The target is an anti-anti-sigma factor from Allokutzneria albata, and the binder is a nanobody. Nothing here has been tested at the bench: the structures, and every effect on binding, are a model's predictions.

Target sequence, possibly one domain of the protein: MIRLPLSGVLNMASAPEVLRRVHRAVASAPRGTCVVLDLDDVVLLAAAGLTTLVAARQFGRAVGVPVRFVCTQPRLVKLIRQCGLEDELPVHHDAPTAVRGLPPAPRSPQ

Starting nanobody, numbered sequentially from its first residue: QVQLVESGGGVVQAGGSLRLSCAASGSLDDVNALAWYRQAPGNVRRLVAAISVEDGSTNYEDSVRGRFTISRDNAENTVSLQMNSLKPEDTAIYYCNVIRLDLEGFRVKQSWGQGTQVTVSS

The first design makes one replacement, Gly105 to Arg, in CDR3, the third of the nanobody's three binding loops. Gly105 sits at the edge of the interface, with only a slight contact to the target's Thr51. If I had to sum up Gly105 to Arg in a word, it'd be better, as the model predicts it. Yet Arg105 has the same slight contact with Thr51 that glycine had, so the contacts don't explain the gain. Arg105 is carried forward, and this design becomes the baseline.

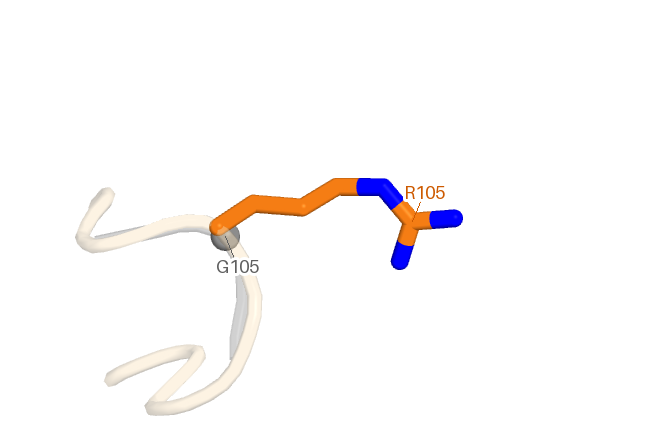
Close-up of Gly105 to Arg, with the old side chain in gray and the new one in orange; target residues are blue in these views, but none is close enough to be drawn here. In every panel, a dashed line is a polar contact in that particular model; only those that persist from model to model count as bonds in the text.

The next design replaces Gln110 to Trp, near the end of CDR3. Gln110 is a polar residue that just reaches the target's Ala62. Gln110 to Trp vs. the running best: far weaker, by prediction. The model no longer finds a placement it trusts, so there are no new contacts to read. A likely reason is size, since tryptophan is much bulkier than glutamine and may not fit where the glutamine does. The baseline keeps Gln110.

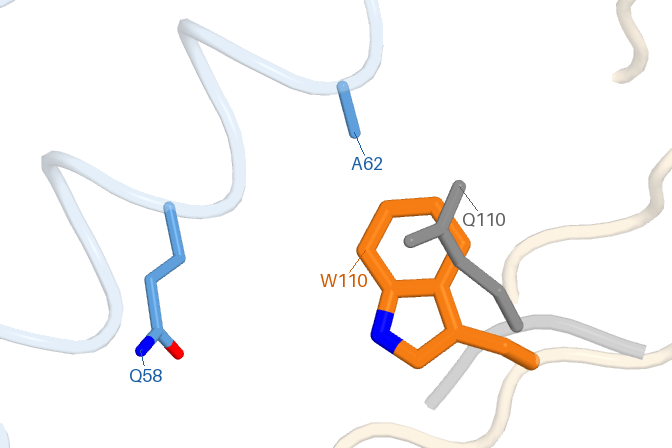
Close-up of Gln110 to Trp, laid onto the earlier design's pose, with the target's Gln58 and Ala62.

Now Phe106 to Asp, also in CDR3. Phe106 lies against a largely hydrophobic patch of the target: Met12, Ala15, Pro16, Leu19, Ala48 and Thr51. Bottom line on Phe106 to Asp: much poorer binding is predicted. The complex loses its reliable pose. Aspartate is small and negatively charged, and probably gains little from the nonpolar side chains that surround the phenylalanine. The baseline keeps Phe106.

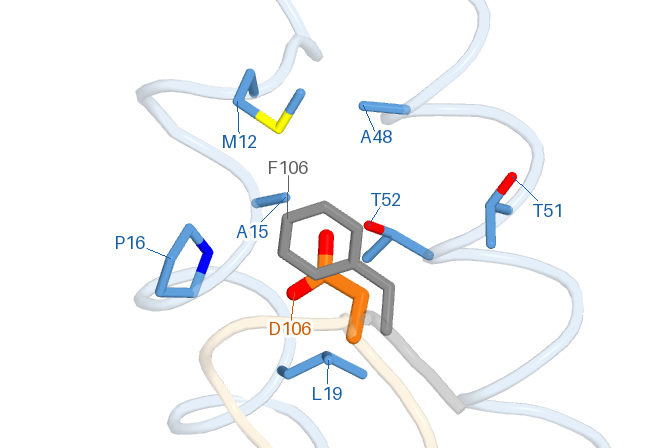
Close-up of Phe106 to Asp, laid onto the earlier design's pose, with the target's Met12, Ala15, Pro16, Leu19, Ala48, Thr51 and Thr52.

Two replacements come together in the next design: Val31 to Ala in CDR1 and Arg107 to Gly in CDR3. Val31 has no steady contact with the target, and Arg107 only grazes Ala55. If I had to sum up this pair in a word, it'd be worse, and the predicted drop is large. Ala31 still has no steady contact and Gly107 still grazes Ala55, so the contacts don't account for the loss. Nor can it be assigned to either replacement. The baseline is unchanged.

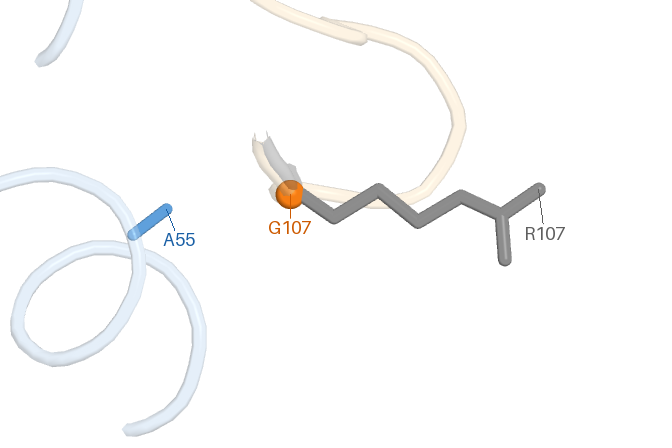
Close-up of Arg107 to Gly, with the target's Ala55.

Arg107 to Gly appears again, this time with Asn32 to Ser in CDR1. Asn32 hydrogen-bonds to the target's His23 and also rests against His23 and Phe59, while Arg107 makes its marginal contact with Ala55. Asn32 to Ser plus Arg107 to Gly vs. the running best: far weaker, the model predicts. No dependable pose is left to inspect. Serine is shorter than asparagine and may not reach His23 as well, but the pairing leaves the share of each replacement unknown. Neither is kept.

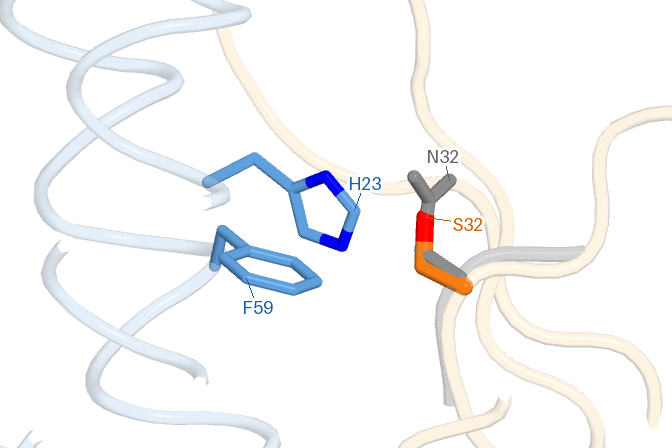
Close-up of Asn32 to Ser, laid onto the earlier design's pose, with the target's His23 and Phe59.

In CDR2, the next design replaces Glu54 to Asp, which keeps the negative charge on a side chain one carbon shorter. Glu54 lightly touches the target's His23 and Arg24. Bottom line on Glu54 to Asp: poorer binding, according to the prediction. Surprisingly, Asp54 gains a hydrogen bond to His23 and sits closely against it. Those contacts ought to help, so they don't explain the result. What they do show is that an added hydrogen bond is no guarantee of a better design. Glu54 stays in the baseline.

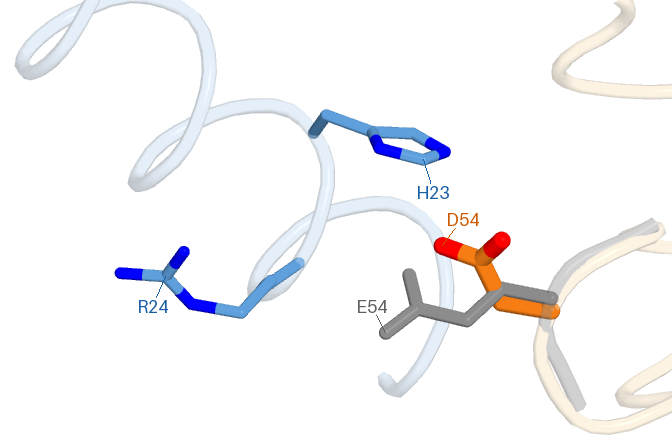
Close-up of Glu54 to Asp, with the target's His23 and Arg24.

The same position is then changed in another way, Glu54 to Phe, starting again from glutamate and its light contacts with His23 and Arg24. If I had to sum up Glu54 to Phe in a word, it'd be worse, with a large predicted loss. The model can't place this variant with confidence. Phenylalanine gives up the negative charge and adds a bulky hydrophobic ring beside two polar target residues, which is a plausible reason. The baseline still carries Glu54.

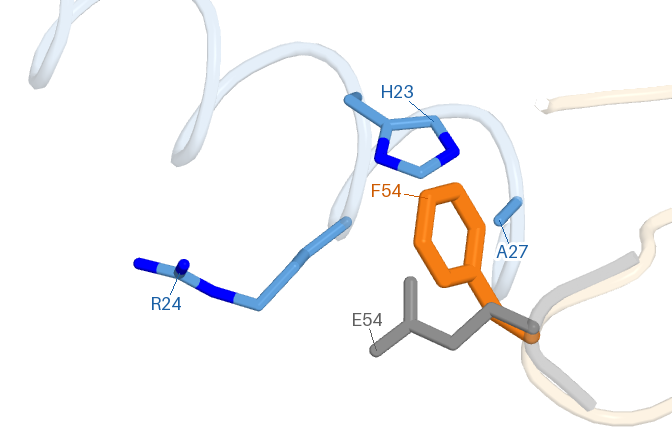
Close-up of Glu54 to Phe, laid onto the earlier design's pose, with the target's His23, Arg24 and Ala27.

Next comes Ala33 to Arg in CDR1. Ala33 is small and comes just within reach of the target's Val63. Ala33 to Arg vs. the running best: far weaker, as predicted. The binding pose becomes unreliable. Arginine puts a long, positively charged side chain where alanine faces a nonpolar valine, and that mismatch may be the cause. Ala33 remains in the baseline.

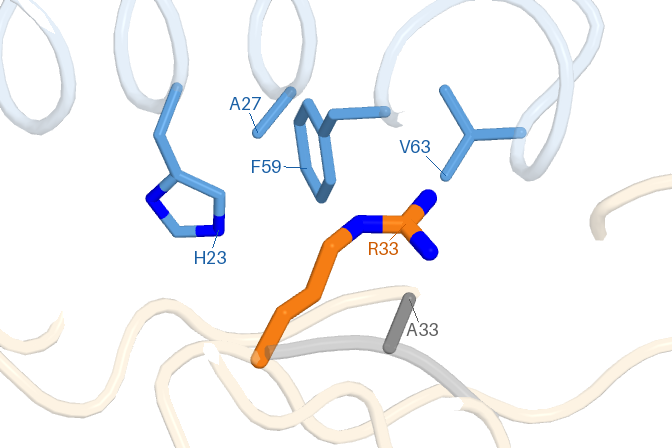
Close-up of Ala33 to Arg, with the target's His23, Ala27, Phe59 and Val63.

The following design combines Asn59 to Thr in CDR2 with Leu101 to Ile in CDR3. The side chain of Asn59 hydrogen-bonds to the backbone of the target's Val63 and Gly64, and Leu101 nestles against Leu19 and Phe59. Bottom line on Asn59 to Thr with Leu101 to Ile: much poorer binding, in the model's estimate. Neither new residue has a pose that can be relied on. Threonine is shorter than asparagine and may lose those backbone bonds, while isoleucine is as hydrophobic as leucine but shaped differently; the design can't separate the two effects. Both original residues stay.

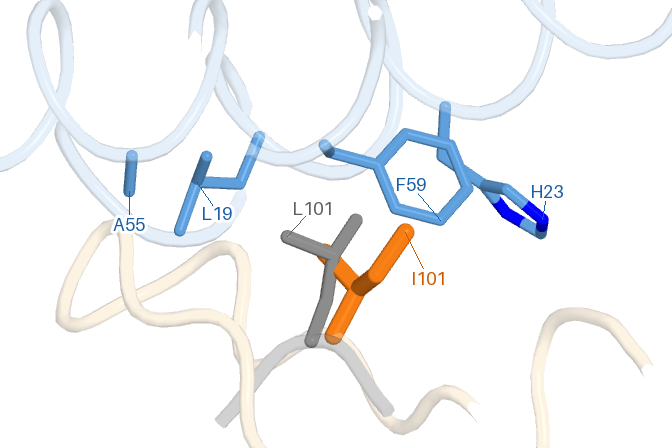
Close-up of Leu101 to Ile, laid onto the earlier design's pose, with the target's Leu19, His23, Ala55 and Phe59.

Back in CDR2, the next replacement is Ser52 to Arg. Ser52 is small and polar, with a faint contact to the target's Ala27. If I had to sum up Ser52 to Arg in a word, it'd be worse, on the model's prediction. Arg52 nevertheless hydrogen-bonds to His23 and lies against both His23 and Ala27. As with Asp54, a richer set of contacts at His23 comes with a weaker prediction, and the contacts don't say why. The baseline keeps Ser52.

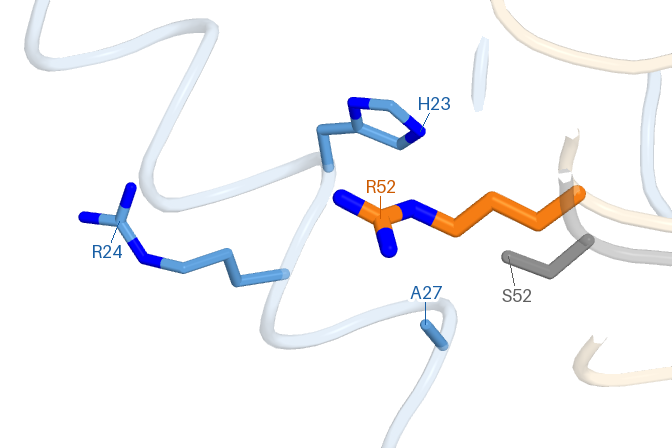
Close-up of Ser52 to Arg, with the target's His23, Arg24 and Ala27.

Two CDR3 residues change next: Leu101 to Met and Arg107 to Ile. Leu101 fits against the target's Leu19 and Phe59, and Arg107 has its slight contact with Ala55. Leu101 to Met plus Arg107 to Ile vs. the running best: far weaker, by the model's reckoning. The predicted pose is lost. Methionine is hydrophobic like leucine, so polarity is unlikely to be the trouble at 101; isoleucine removes a positive charge at 107. Which change matters more stays open, and neither is adopted.

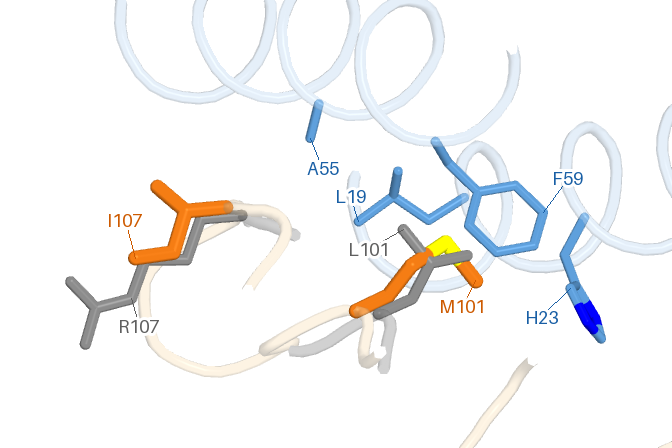
Close-up of Leu101 to Met and Arg107 to Ile, with the target's Leu19, His23, Ala55 and Phe59.

Position 106 returns with Phe106 to Pro. The phenylalanine still covers Met12, Ala15, Pro16, Leu19, Ala48 and Thr51. Bottom line on Phe106 to Pro: improved binding is predicted. Pro106 has fewer partners, chiefly Thr51 and Thr52, while Leu103 of the binder gains contact with the target's Pro16. One possible reason is that proline restricts the backbone and could hold the loop in a suitable shape, without the charge that aspartate brought. Pro106 is carried forward, so the baseline now has Arg105 and Pro106.

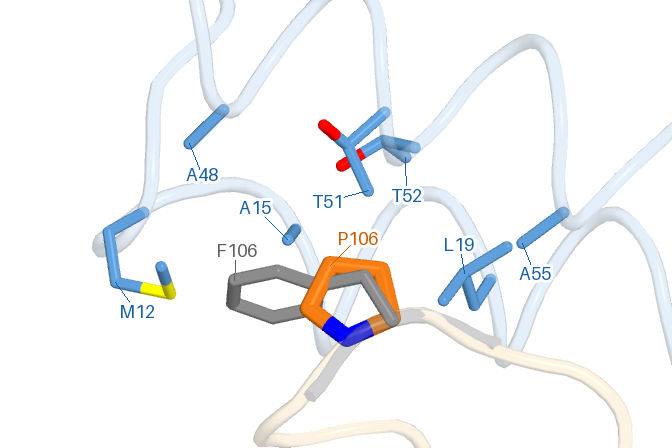
Close-up of Phe106 to Pro, with the target's Met12, Ala15, Leu19, Ala48, Thr51, Thr52 and Ala55.

The next design replaces Ala50 to Asp in CDR2. Ala50 sits snugly against the target's Val63. If I had to sum up Ala50 to Asp in a word, it'd be worse, and the predicted fall is large. The model has no firm pose to offer. A negative charge facing a nonpolar valine is a poor chemical match, which probably contributes. Ala50 stays.

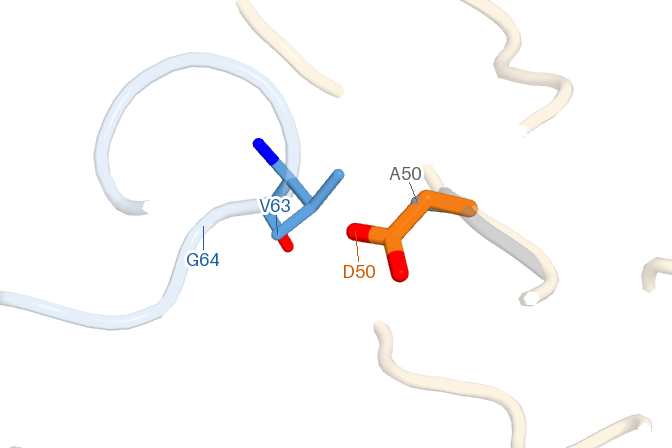
Close-up of Ala50 to Asp, laid onto the earlier design's pose, with the target's Val63 and Gly64.

Two replacements follow together: Ala33 to Trp in CDR1 and Asp55 to Ser in CDR2. Ala33 has its small contact with Val63, and Asp55 a similarly small one with Ala27. Ala33 to Trp plus Asp55 to Ser vs. the running best: stronger, the model predicts. Trp33 now covers Val26, Ala27, Phe59 and Val63, and the binder's Ile99 also reaches Val63. Ser55 touches Ala27 no more than aspartate did. There are costs: Asn32 loses its hydrogen bond to His23, and Asn59 loses the one to the backbone of Gly64. The broad, uncharged aromatic surface of tryptophan suits these mostly nonpolar neighbors and may outweigh the losses, though the pair was not tested separately. Both replacements join the baseline.

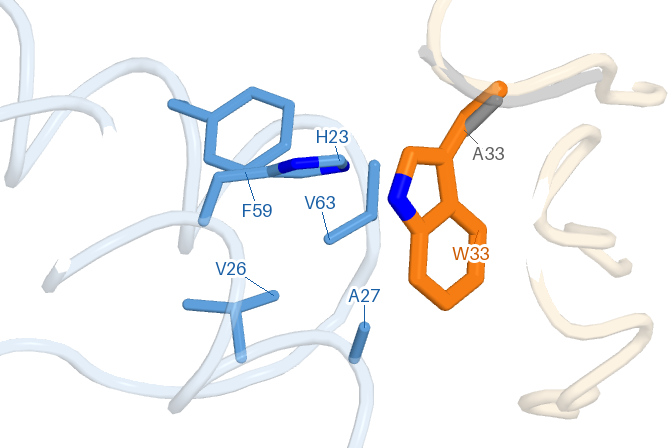
Close-up of Ala33 to Trp, with the target's His23, Val26, Ala27, Phe59 and Val63.

Glu104 to Arg, in CDR3, reverses a charge. Glu104 lightly touches the target's Met12 and Pro16. Bottom line on Glu104 to Arg: binding essentially unaffected, as far as the model can tell. Arg104 keeps only a faint contact with Met12. With so little contact on either side of the change, the charge probably counts for little here. The baseline keeps Glu104.

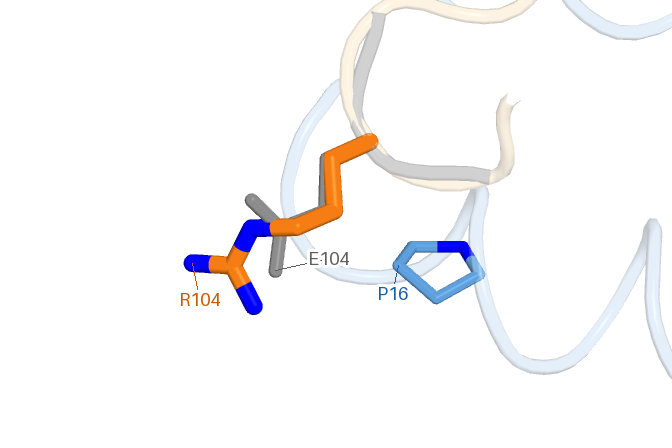
Close-up of Glu104 to Arg, with the target's Pro16.

The next replacement, Val108 to Ile in CDR3, adds one carbon to a hydrophobic side chain. Val108 rests against the target's Gln58 and Phe59. If I had to sum up Val108 to Ile in a word, it'd be neutral, by prediction. Ile108 keeps both partners, Asn32 regains its hydrogen bond to His23, and Pro106 picks up Ala15. The likeness of the two side chains fits the flat result, and the extra contacts bring no visible benefit. Val108 stays in the baseline.

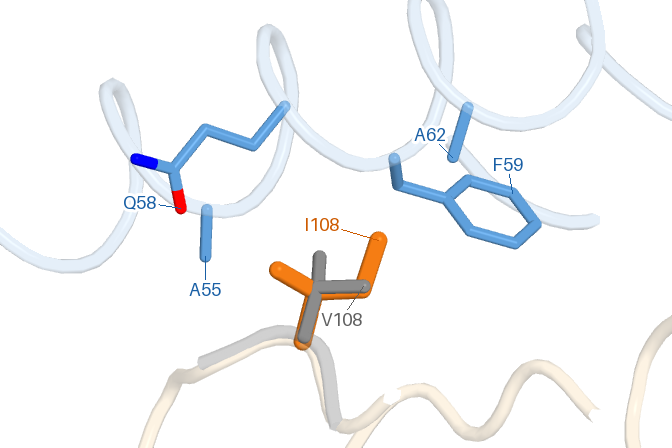
Close-up of Val108 to Ile, with the target's Ala55, Gln58, Phe59 and Ala62.

Next, Asn32 to Ile in CDR1 is paired with Leu101 to Arg in CDR3. In the baseline Asn32 lies against His23 and Phe59, and Leu101 against Leu19 and Phe59. Asn32 to Ile plus Leu101 to Arg vs. the running best: far weaker, in the model's prediction. No credible pose emerges. Arginine brings a positive charge to a spot where leucine meets hydrophobic partners, a likely problem, but the role of Ile32 can't be told apart. Neither replacement is kept.

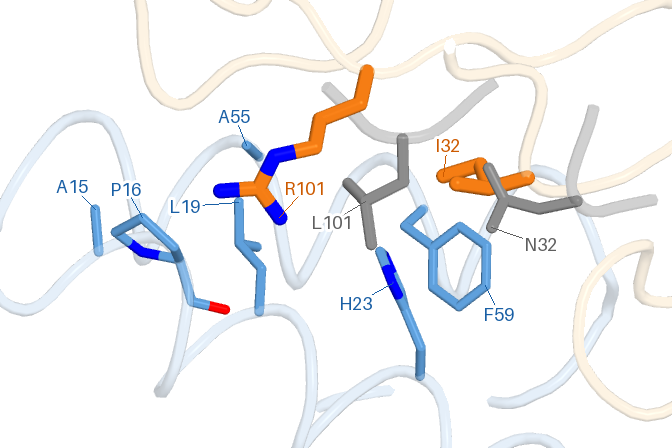
Close-up of Leu101 to Arg and Asn32 to Ile, with the target's Ala15, Pro16, Leu19, His23, Ala55 and Phe59.

Another pair is Trp33 to Val and Pro106 to Phe. Trp33 covers Val26, Ala27, Phe59 and Val63; Pro106 meets Leu19, Thr51 and Thr52. Bottom line on Trp33 to Val with Pro106 to Phe: much poorer binding is predicted. Val33 holds only Phe59 and Val63, and Ile99 lets go of Val63. Phe106 recovers Met12, Ala15, Pro16 and Leu19, while Asn32 and Ser55 gain hydrogen bonds, to His23 and to the backbone of Ala27. The smaller valine surface may be part of the loss, but the two changes can't be separated. The baseline keeps Trp33 and Pro106.

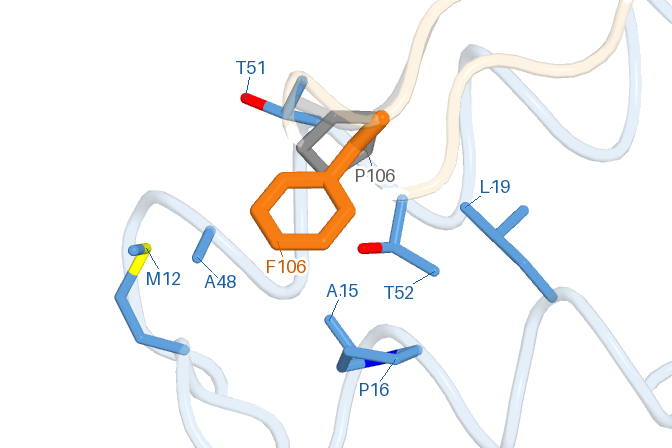
Close-up of Pro106 to Phe, with the target's Met12, Ala15, Pro16, Leu19, Ala48, Thr51 and Thr52.

The best design overall is therefore the baseline carrying Trp33, Ser55, Arg105 and Pro106, which is predicted to bind far better than the starting nanobody.

Final nanobody: QVQLVESGGGVVQAGGSLRLSCAASGSLDDVNWLAWYRQAPGNVRRLVAAISVESGSTNYEDSVRGRFTISRDNAENTVSLQMNSLKPEDTAIYYCNVIRLDLERPRVKQSWGQGTQVTVSS

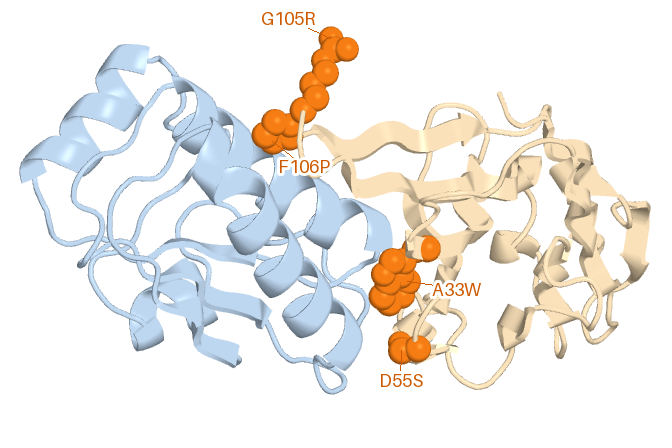
The whole final complex, with the target in pale blue, the binder in pale orange, and the side chains that differ from the start as orange spheres.

What does this target want from a binder? The predictions favor a hydrophobic core. Trp33, Leu47, Ala50 and Ile99 gather around the target's Val63, while Leu101, Leu103 and Val108 line up along Leu19, Phe59 and their neighbors. Position 33 favors a broad aromatic over a charged arginine, although tryptophan was tried only alongside Ser55. Position 50 wants something small and uncharged, and 108 accepts either valine or isoleucine. Leucine is the safe choice at 101, where every alternative fell far behind, though always with a second change.

Around that core, polar side chains hold the target's backbone: Tyr37 at Ala62, Ser57 at Ala27 and Asn59 at Val63. Tyr37 and Ser57 were never varied, and Asn59 only in a pair, so their importance is inferred from the contacts. At 106 the predictions favor proline over aspartate and, less certainly, over phenylalanine. Arg105 is favored for reasons the contacts don't show, and Arg107 is best left alone, since each design that lost it did much worse, again never by that change alone.

The things to avoid are charge against the nonpolar core, bulk at Gln110 or Glu54, and chasing His23: Asp54 and Arg52 both gained a hydrogen bond there and were still predicted to be worse. Charge at the rim is a different matter, as Arg104 was tolerated. One untested spot remains, where the binder's Arg65 sits beside the target's Arg31, two like charges that might be worth relieving.